Engineer: The target is a DUF6628 family protein from Sphingorhabdus.

Target sequence: MTRRFTVQPILPLASAALPFACPVDDNRRLLLYCIRRMGAHGMHDAHAANAMLGTFGMSYMRPLVMLRAFIAETVRTSQRRINIAGCCCPRMTLDEARLLDAIATSESDMQNAALQLRTVLGTADSLGALGAAQAVQSAFADLAHPLELD

Starting binder: DEIPFIREQNDDDDDFYRYTMDKSSISREEIRELIKEFRENAHHFSSRSRQRFIRVVRRLLAYLREEEEQ

Analyst: Every structure and binding outcome here comes from prediction, not measurement.

Engineer: The binder's loop residue Ile3 has no stable contact with the target. Is isoleucine 3 to asparagine likely to harm binding?

Analyst: No, likely neutral. The pose shifts, but Asn3 finds no lasting partner either. The starting design remains the incumbent.

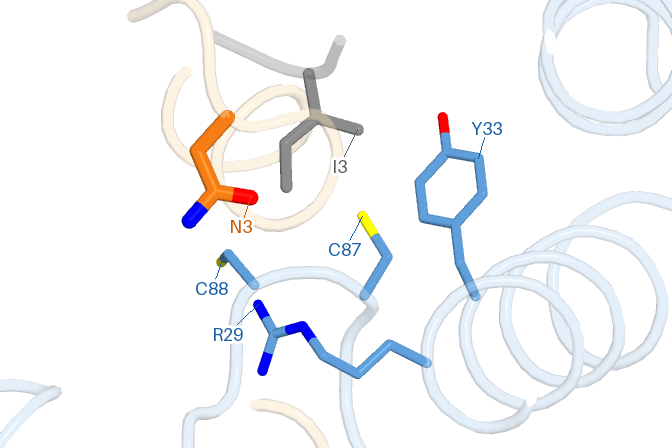
Isoleucine 3 to asparagine, with the old side chain gray, the new one orange, and target Arg29, Tyr33, Cys87 and Cys88 blue. Each close-up shows one of several predicted models, with close polar atoms joined by dashes; only those that persist from model to model count as bonds in the text.

Engineer: Glu37, in the binder's second helix, forms a salt bridge with target Arg68. Does glutamate 37 to arginine leave binding intact?

Analyst: No, it impairs predicted binding. Arg37 only grazes target Val65. Reversing the charge removes the bridge and probably sets up repulsion with Arg68, so Glu37 stays.

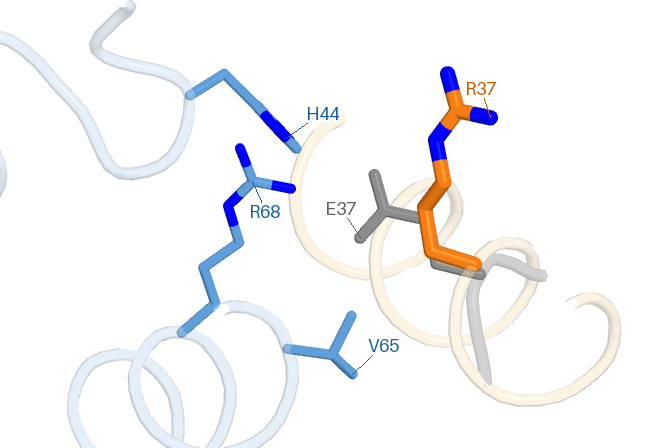
Glutamate 37 to arginine, with target His44, Val65 and Arg68.

Engineer: The binder's Pro4 lies in a loop, without a steady contact. Does proline 4 to alanine weaken or strengthen binding?

Analyst: Neither; the prediction is steady. Ala4 also stays off the target, though binder Glu33 now rests against target His44. The incumbent stands.

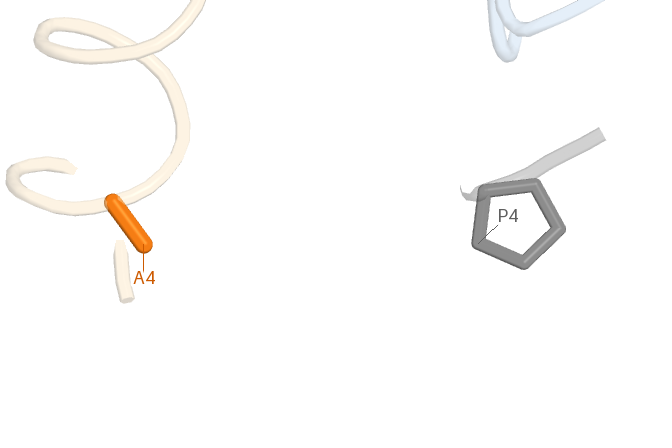
Proline 4 to alanine, with the old binder laid onto the new pose and no target residue close enough to draw.

Engineer: Ser49, in the binder's third helix, hydrogen-bonds to target Arg62. Is serine 49 to asparagine an improvement or a regression?

Analyst: A predicted improvement, and the new incumbent. Asn49 packs against target Met66 and Ala135 and hydrogen-bonds to the Ala135 backbone, which its longer amide side chain may reach more easily than serine can. The pose also shifts, adding contacts with target His44, Arg62 and Arg81.

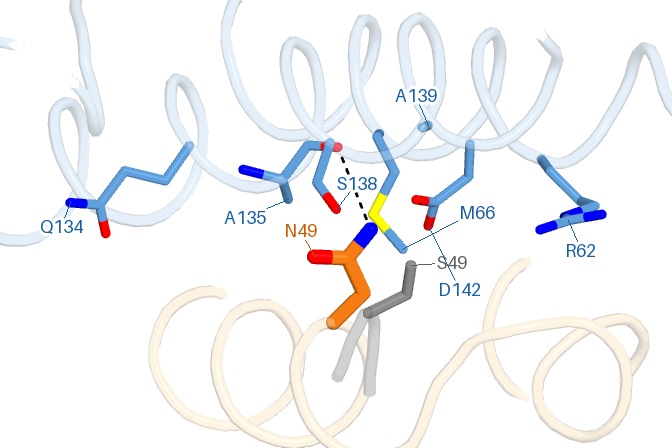
Serine 49 to asparagine, with target Arg62, Met66 and Ala135.

Engineer: So if I change that Ala135 partner, asparagine 49 to histidine, does binding go down?

Analyst: Yes, it is predicted to drop. His49 hydrogen-bonds to target Arg62 and Asp142 and touches Met66 and Ser138, but loses Ala135. The new bonds apparently cannot replace the one to the backbone, so Asn49 stays.

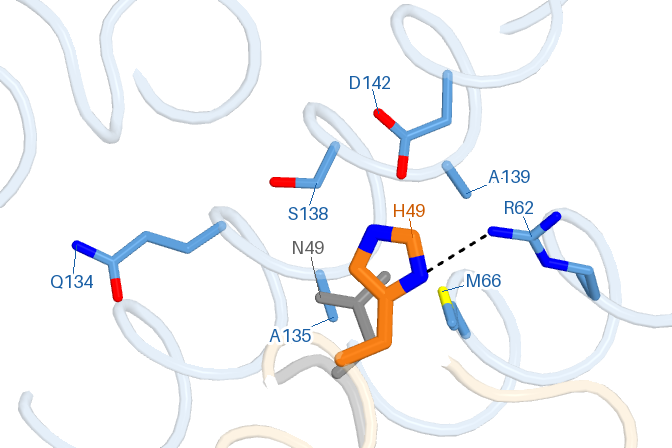
Asparagine 49 to histidine, with target Arg62, Ala135, Ser138 and Asp142.

Engineer: Asp11, in the binder's first helix, makes no lasting contact. Is aspartate 11 to glutamate likely to be harmful?

Analyst: No, likely neutral, and the incumbent holds. Glu11 keeps the charge and remains unengaged. In a shifted pose, binder Phe16 meets target Cys89 and Pro90, without evident benefit.

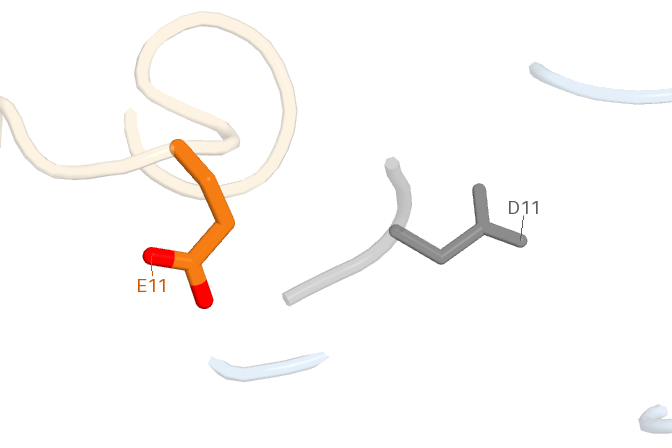
Aspartate 11 to glutamate, with the old binder laid onto the new pose and no target residue within drawing range.

Engineer: Glu33, in the binder's second helix, lies against target His44. Does glutamate 33 to arginine leave binding intact?

Analyst: Yes, and it improves predicted binding, making this the incumbent. The pose moves, but Arg33 leans on the same histidine, so the contacts do not explain the gain.

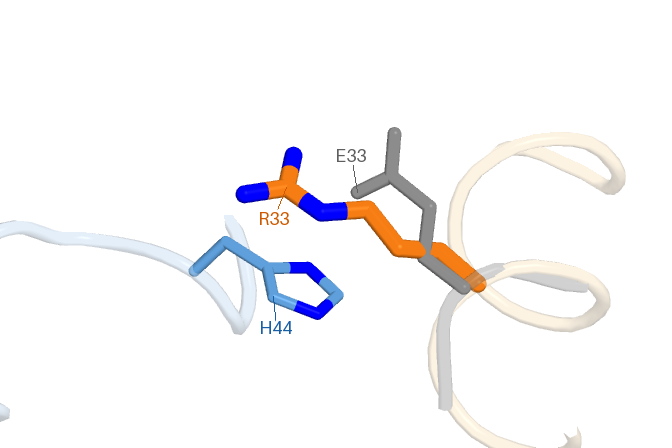
Glutamate 33 to arginine, with target His44.

Engineer: The binder's Ile6, in the first helix, has no regular partner. Does isoleucine 6 to phenylalanine weaken or strengthen binding?

Analyst: Neither, by prediction. The ring reaches target Cys22, Arg29 and Leu32, but the pose shifts and binder Tyr19 leaves target Val7. This may simply be an even trade, and the incumbent is unchanged.

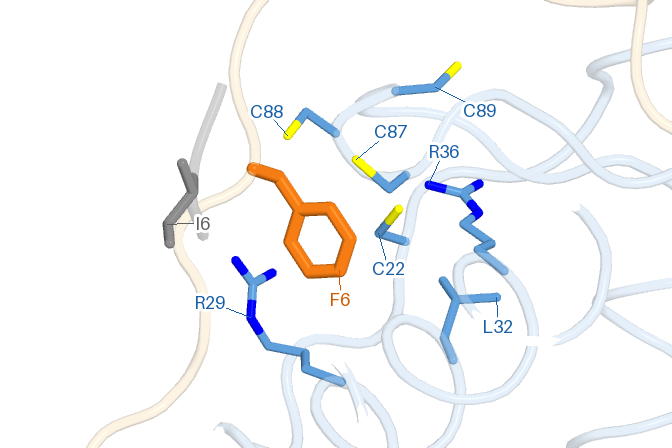
Isoleucine 6 to phenylalanine, with the old binder laid onto the new pose, beside target Cys22, Arg29 and Leu32.

Engineer: Now take isoleucine 3 to asparagine, isoleucine 6 to phenylalanine and glutamate 30 to serine together. Ile3 brushes target Asp26 and Thr55, Ile6 is unengaged, and Glu30, in the second helix, touches target Met43 and hydrogen-bonds to its backbone. Improvement or regression?

Analyst: A predicted improvement, and all three carry forward. Ser30 makes a backbone hydrogen bond with target His44, while Asn3 and Phe6 have no stable contacts. The binder's long loop also slides, with Tyr17 replacing Tyr19 as the backbone partner of target Ile84. No single substitution can take the credit.

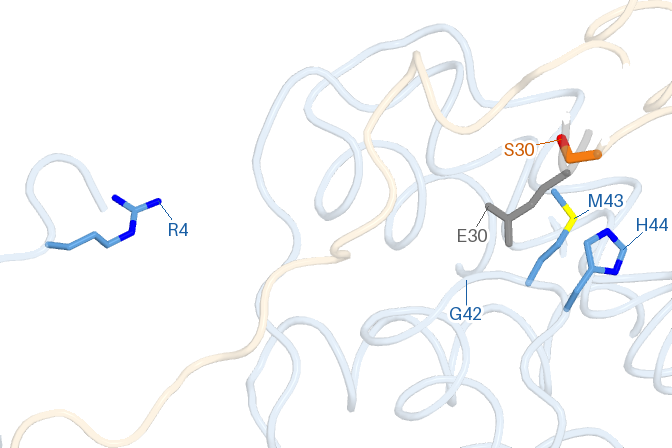
Glutamate 30 to serine, with target Gly42, Met43 and His44.

Engineer: Tyr63, in the binder's third helix, packs against target Arg76. If I introduce tyrosine 63 to glutamate, does binding go down?

Analyst: Yes, the model has it dropping, so Tyr63 stays. Glu63 keeps the contact and adds a salt bridge to Arg76, but the binder's loop returns to its earlier pairing with Ile84. An aromatic face may hold the arginine better than a carboxylate, which is costly to strip of water.

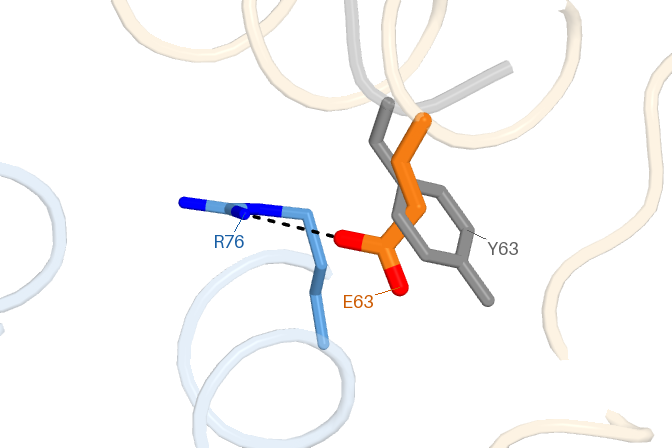
Tyrosine 63 to glutamate, with target Arg76.

Engineer: The binder's Pro4 still has no steady partner. Is proline 4 to alanine likely to harm this incumbent?

Analyst: No, likely neutral again, and it is not adopted. Ala4 stays clear of the target, and binder Phe16 loses target Leu18 at no apparent cost.

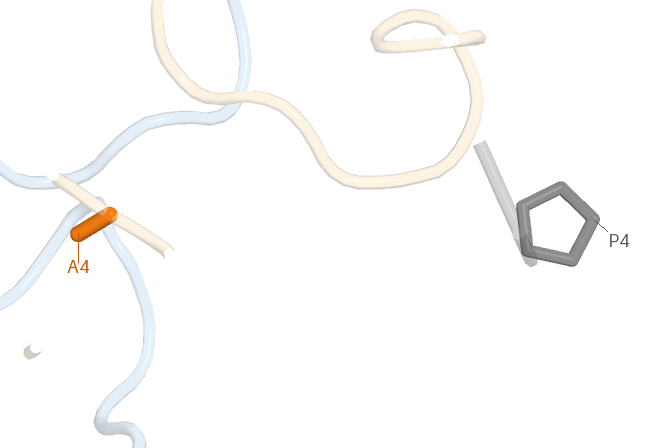
Proline 4 to alanine, with the old binder laid onto the new pose and no target residue near enough to show.

Engineer: In the binder's loops, Phe5 is unengaged, Phe16 touches target Leu18, and Thr20 hydrogen-bonds to the backbone of target Gly39 and Ala40. Do phenylalanine 5 to leucine, phenylalanine 16 to threonine and threonine 20 to aspartate together leave binding intact?

Analyst: Yes, essentially untouched in the prediction. Leu5 is unengaged, Thr16 skims target Leu13, Ala85 and Gly86, and Asp20 forms a salt bridge with target Arg81, perhaps offsetting the lost hydrogen bonds. The incumbent remains.

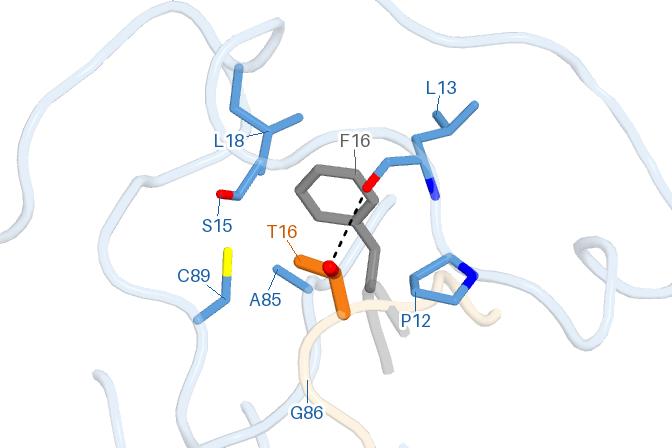
Phenylalanine 16 to threonine, with the old binder laid onto the new pose, beside target Leu13, Leu18, Ala85 and Gly86.

Engineer: The binder's Asn49 still hydrogen-bonds to the backbone of target Ala135. Does asparagine 49 to alanine weaken or strengthen binding?

Analyst: It weakens predicted binding, so Asn49 is kept. Ala49 scarcely reaches target Met66, and contacts shift elsewhere. Serine, histidine and alanine all lack the Ala135 bond and all fare worse than asparagine, which suggests that bond matters.

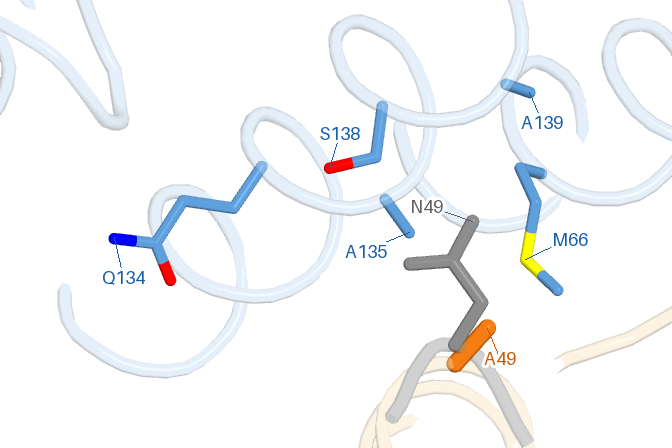
Asparagine 49 to alanine, with target Met66 and Ala135.

Engineer: Val56, in the binder's third helix, sits against target Ala69, Glu73 and Ala132; Phe5 is unengaged and Tyr63 rests on target Arg76. Is combining phenylalanine 5 to leucine, valine 56 to methionine and tyrosine 63 to glutamate an improvement or a regression?

Analyst: A large predicted regression, and none is kept. Leu5 finds no partner, Met56 keeps the alanines but loses Glu73, and Glu63 again bridges to Arg76. Glu63 is unfavorable alone; methionine may add to the damage by fitting poorly where compact valine sits.

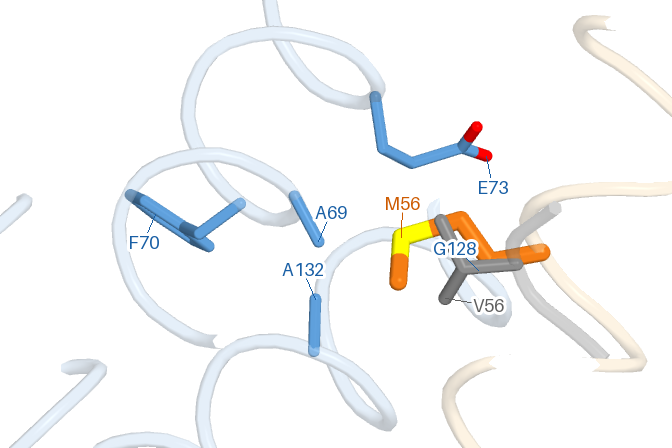
Valine 56 to methionine, with target Ala69, Glu73 and Ala132.

Engineer: The binder's Glu37 touches target Met61 and pairs with Arg68. If I introduce glutamate 37 to aspartate, does binding go down?

Analyst: No, it is expected to hold steady, and the incumbent stays. Asp37 retains both contacts. Given the arginine result, negative charge seems to matter more here than length.

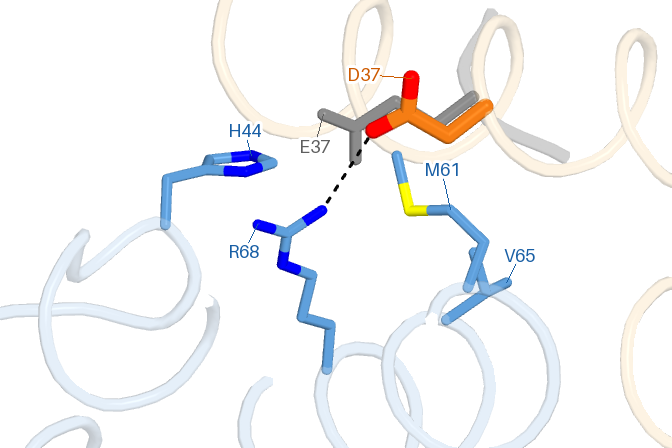
Glutamate 37 to aspartate, with target Met61 and Arg68.

Engineer: The binder's Pro4 is unengaged, Thr20 bonds to target Gly39 and Ala40, and Val56 meets target Ala69, Glu73 and Ala132. Are proline 4 to alanine, threonine 20 to aspartate and valine 56 to methionine together likely to be harmful?

Analyst: Yes, likely harmful, so the incumbent stands. Ala4 is unengaged, Asp20 touches target Arg81 without a salt bridge, and Met56 again loses Glu73. The binder's loop also gives up backbone bonds to target Ile82 and Ile84. Methionine is a suspect, but no design isolates it.

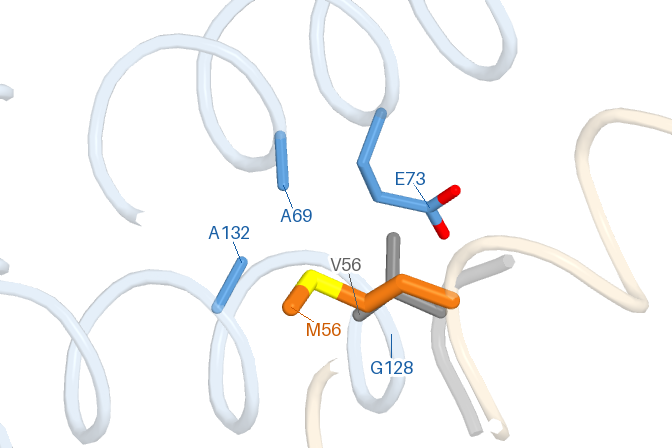
Valine 56 to methionine, with target Ala69, Glu73, Gly128 and Ala132.

Engineer: The binder's loop residue Met21 nestles among target Gly42, Met43, Ile71 and Val75. Does methionine 21 to proline leave binding intact?

Analyst: Yes, predicted binding is essentially unchanged, as is the incumbent. Pro21 touches target Val75 and Ser78, binder Thr20 loses hydrogen bonds, and binder Arg48 gains a salt bridge to target Glu107. That gain, or a stiffer loop, may compensate.

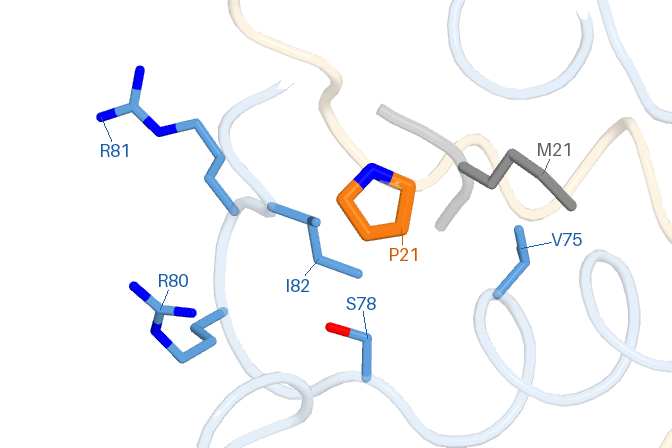
Methionine 21 to proline, with the old binder laid onto the new pose, beside target Val75 and Ser78.

Engineer: The binder's Glu2 is unengaged. Its His44, ending the second helix, touches and makes a backbone hydrogen bond with target Arg62, while its Phe45 covers target Arg62, Val65 and Met66. Do glutamate 2 to proline, histidine 44 to glycine and phenylalanine 45 to leucine together weaken or strengthen binding?

Analyst: Neither; the prediction is level, and the incumbent stays. Pro2 has no partner and Gly44 hardly reaches Arg62. Leu45 keeps Arg62 and Met66, so a smaller hydrophobic side chain may suffice.

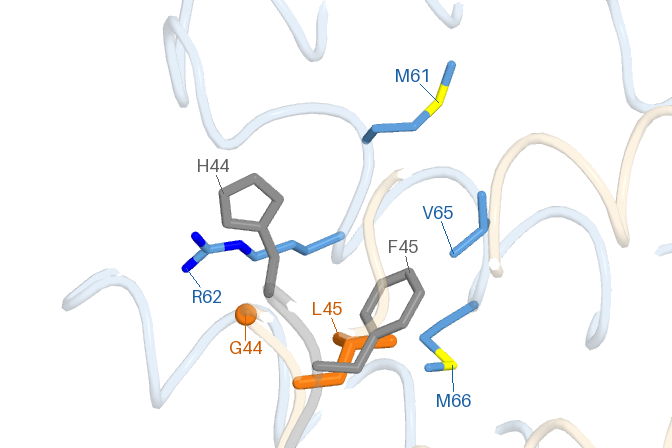
Phenylalanine 45 to leucine and histidine 44 to glycine, with target Arg62, Val65 and Met66.

Engineer: Which design comes out best?

Analyst: The one carrying Asn3, Phe6, Ser30, Arg33 and Asn49. It is predicted to bind far better than the start, with a confidently modelled interface.

Its sequence: DENPFFREQNDDDDDFYRYTMDKSSISRESIRRLIKEFRENAHHFSSRNRQRFIRVVRRLLAYLREEEEQ

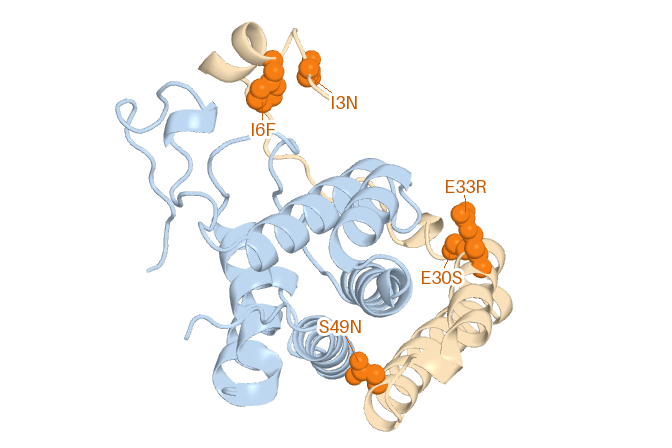
The whole final complex, with the target pale blue, the binder pale orange and side chains differing from the start as orange spheres.

Engineer: What does this target want from a binder?

Analyst: The predictions favor asparagine at binder position 49, reaching the target's Ala135 backbone, an acidic residue at 37 facing target Arg68, and tyrosine over glutamate at 63 against target Arg76. They also favor arginine at 33 beside target His44, for unclear reasons, while the support for Ser30 comes only from a combination.

In the model, binder Leu34, Phe45, Phe53, Val56 and Leu60 form a hydrophobic face over target Val65, Met66, Ala69 and Ala72, and binder Arg52 pairs with target Glu107. Binder Tyr17 and Tyr19 make backbone bonds to target Ile84 and Ile82. Most of these positions are never varied, whereas the binder's N-terminal region and positions 16 and 21 appear tolerant.

The predictions argue against arginine at 37, histidine or alanine at 49, glutamate at 63 and, less certainly, methionine at 56. An added salt bridge or hydrogen bond is no guarantee of better predicted binding when it displaces a contact that already suits the target.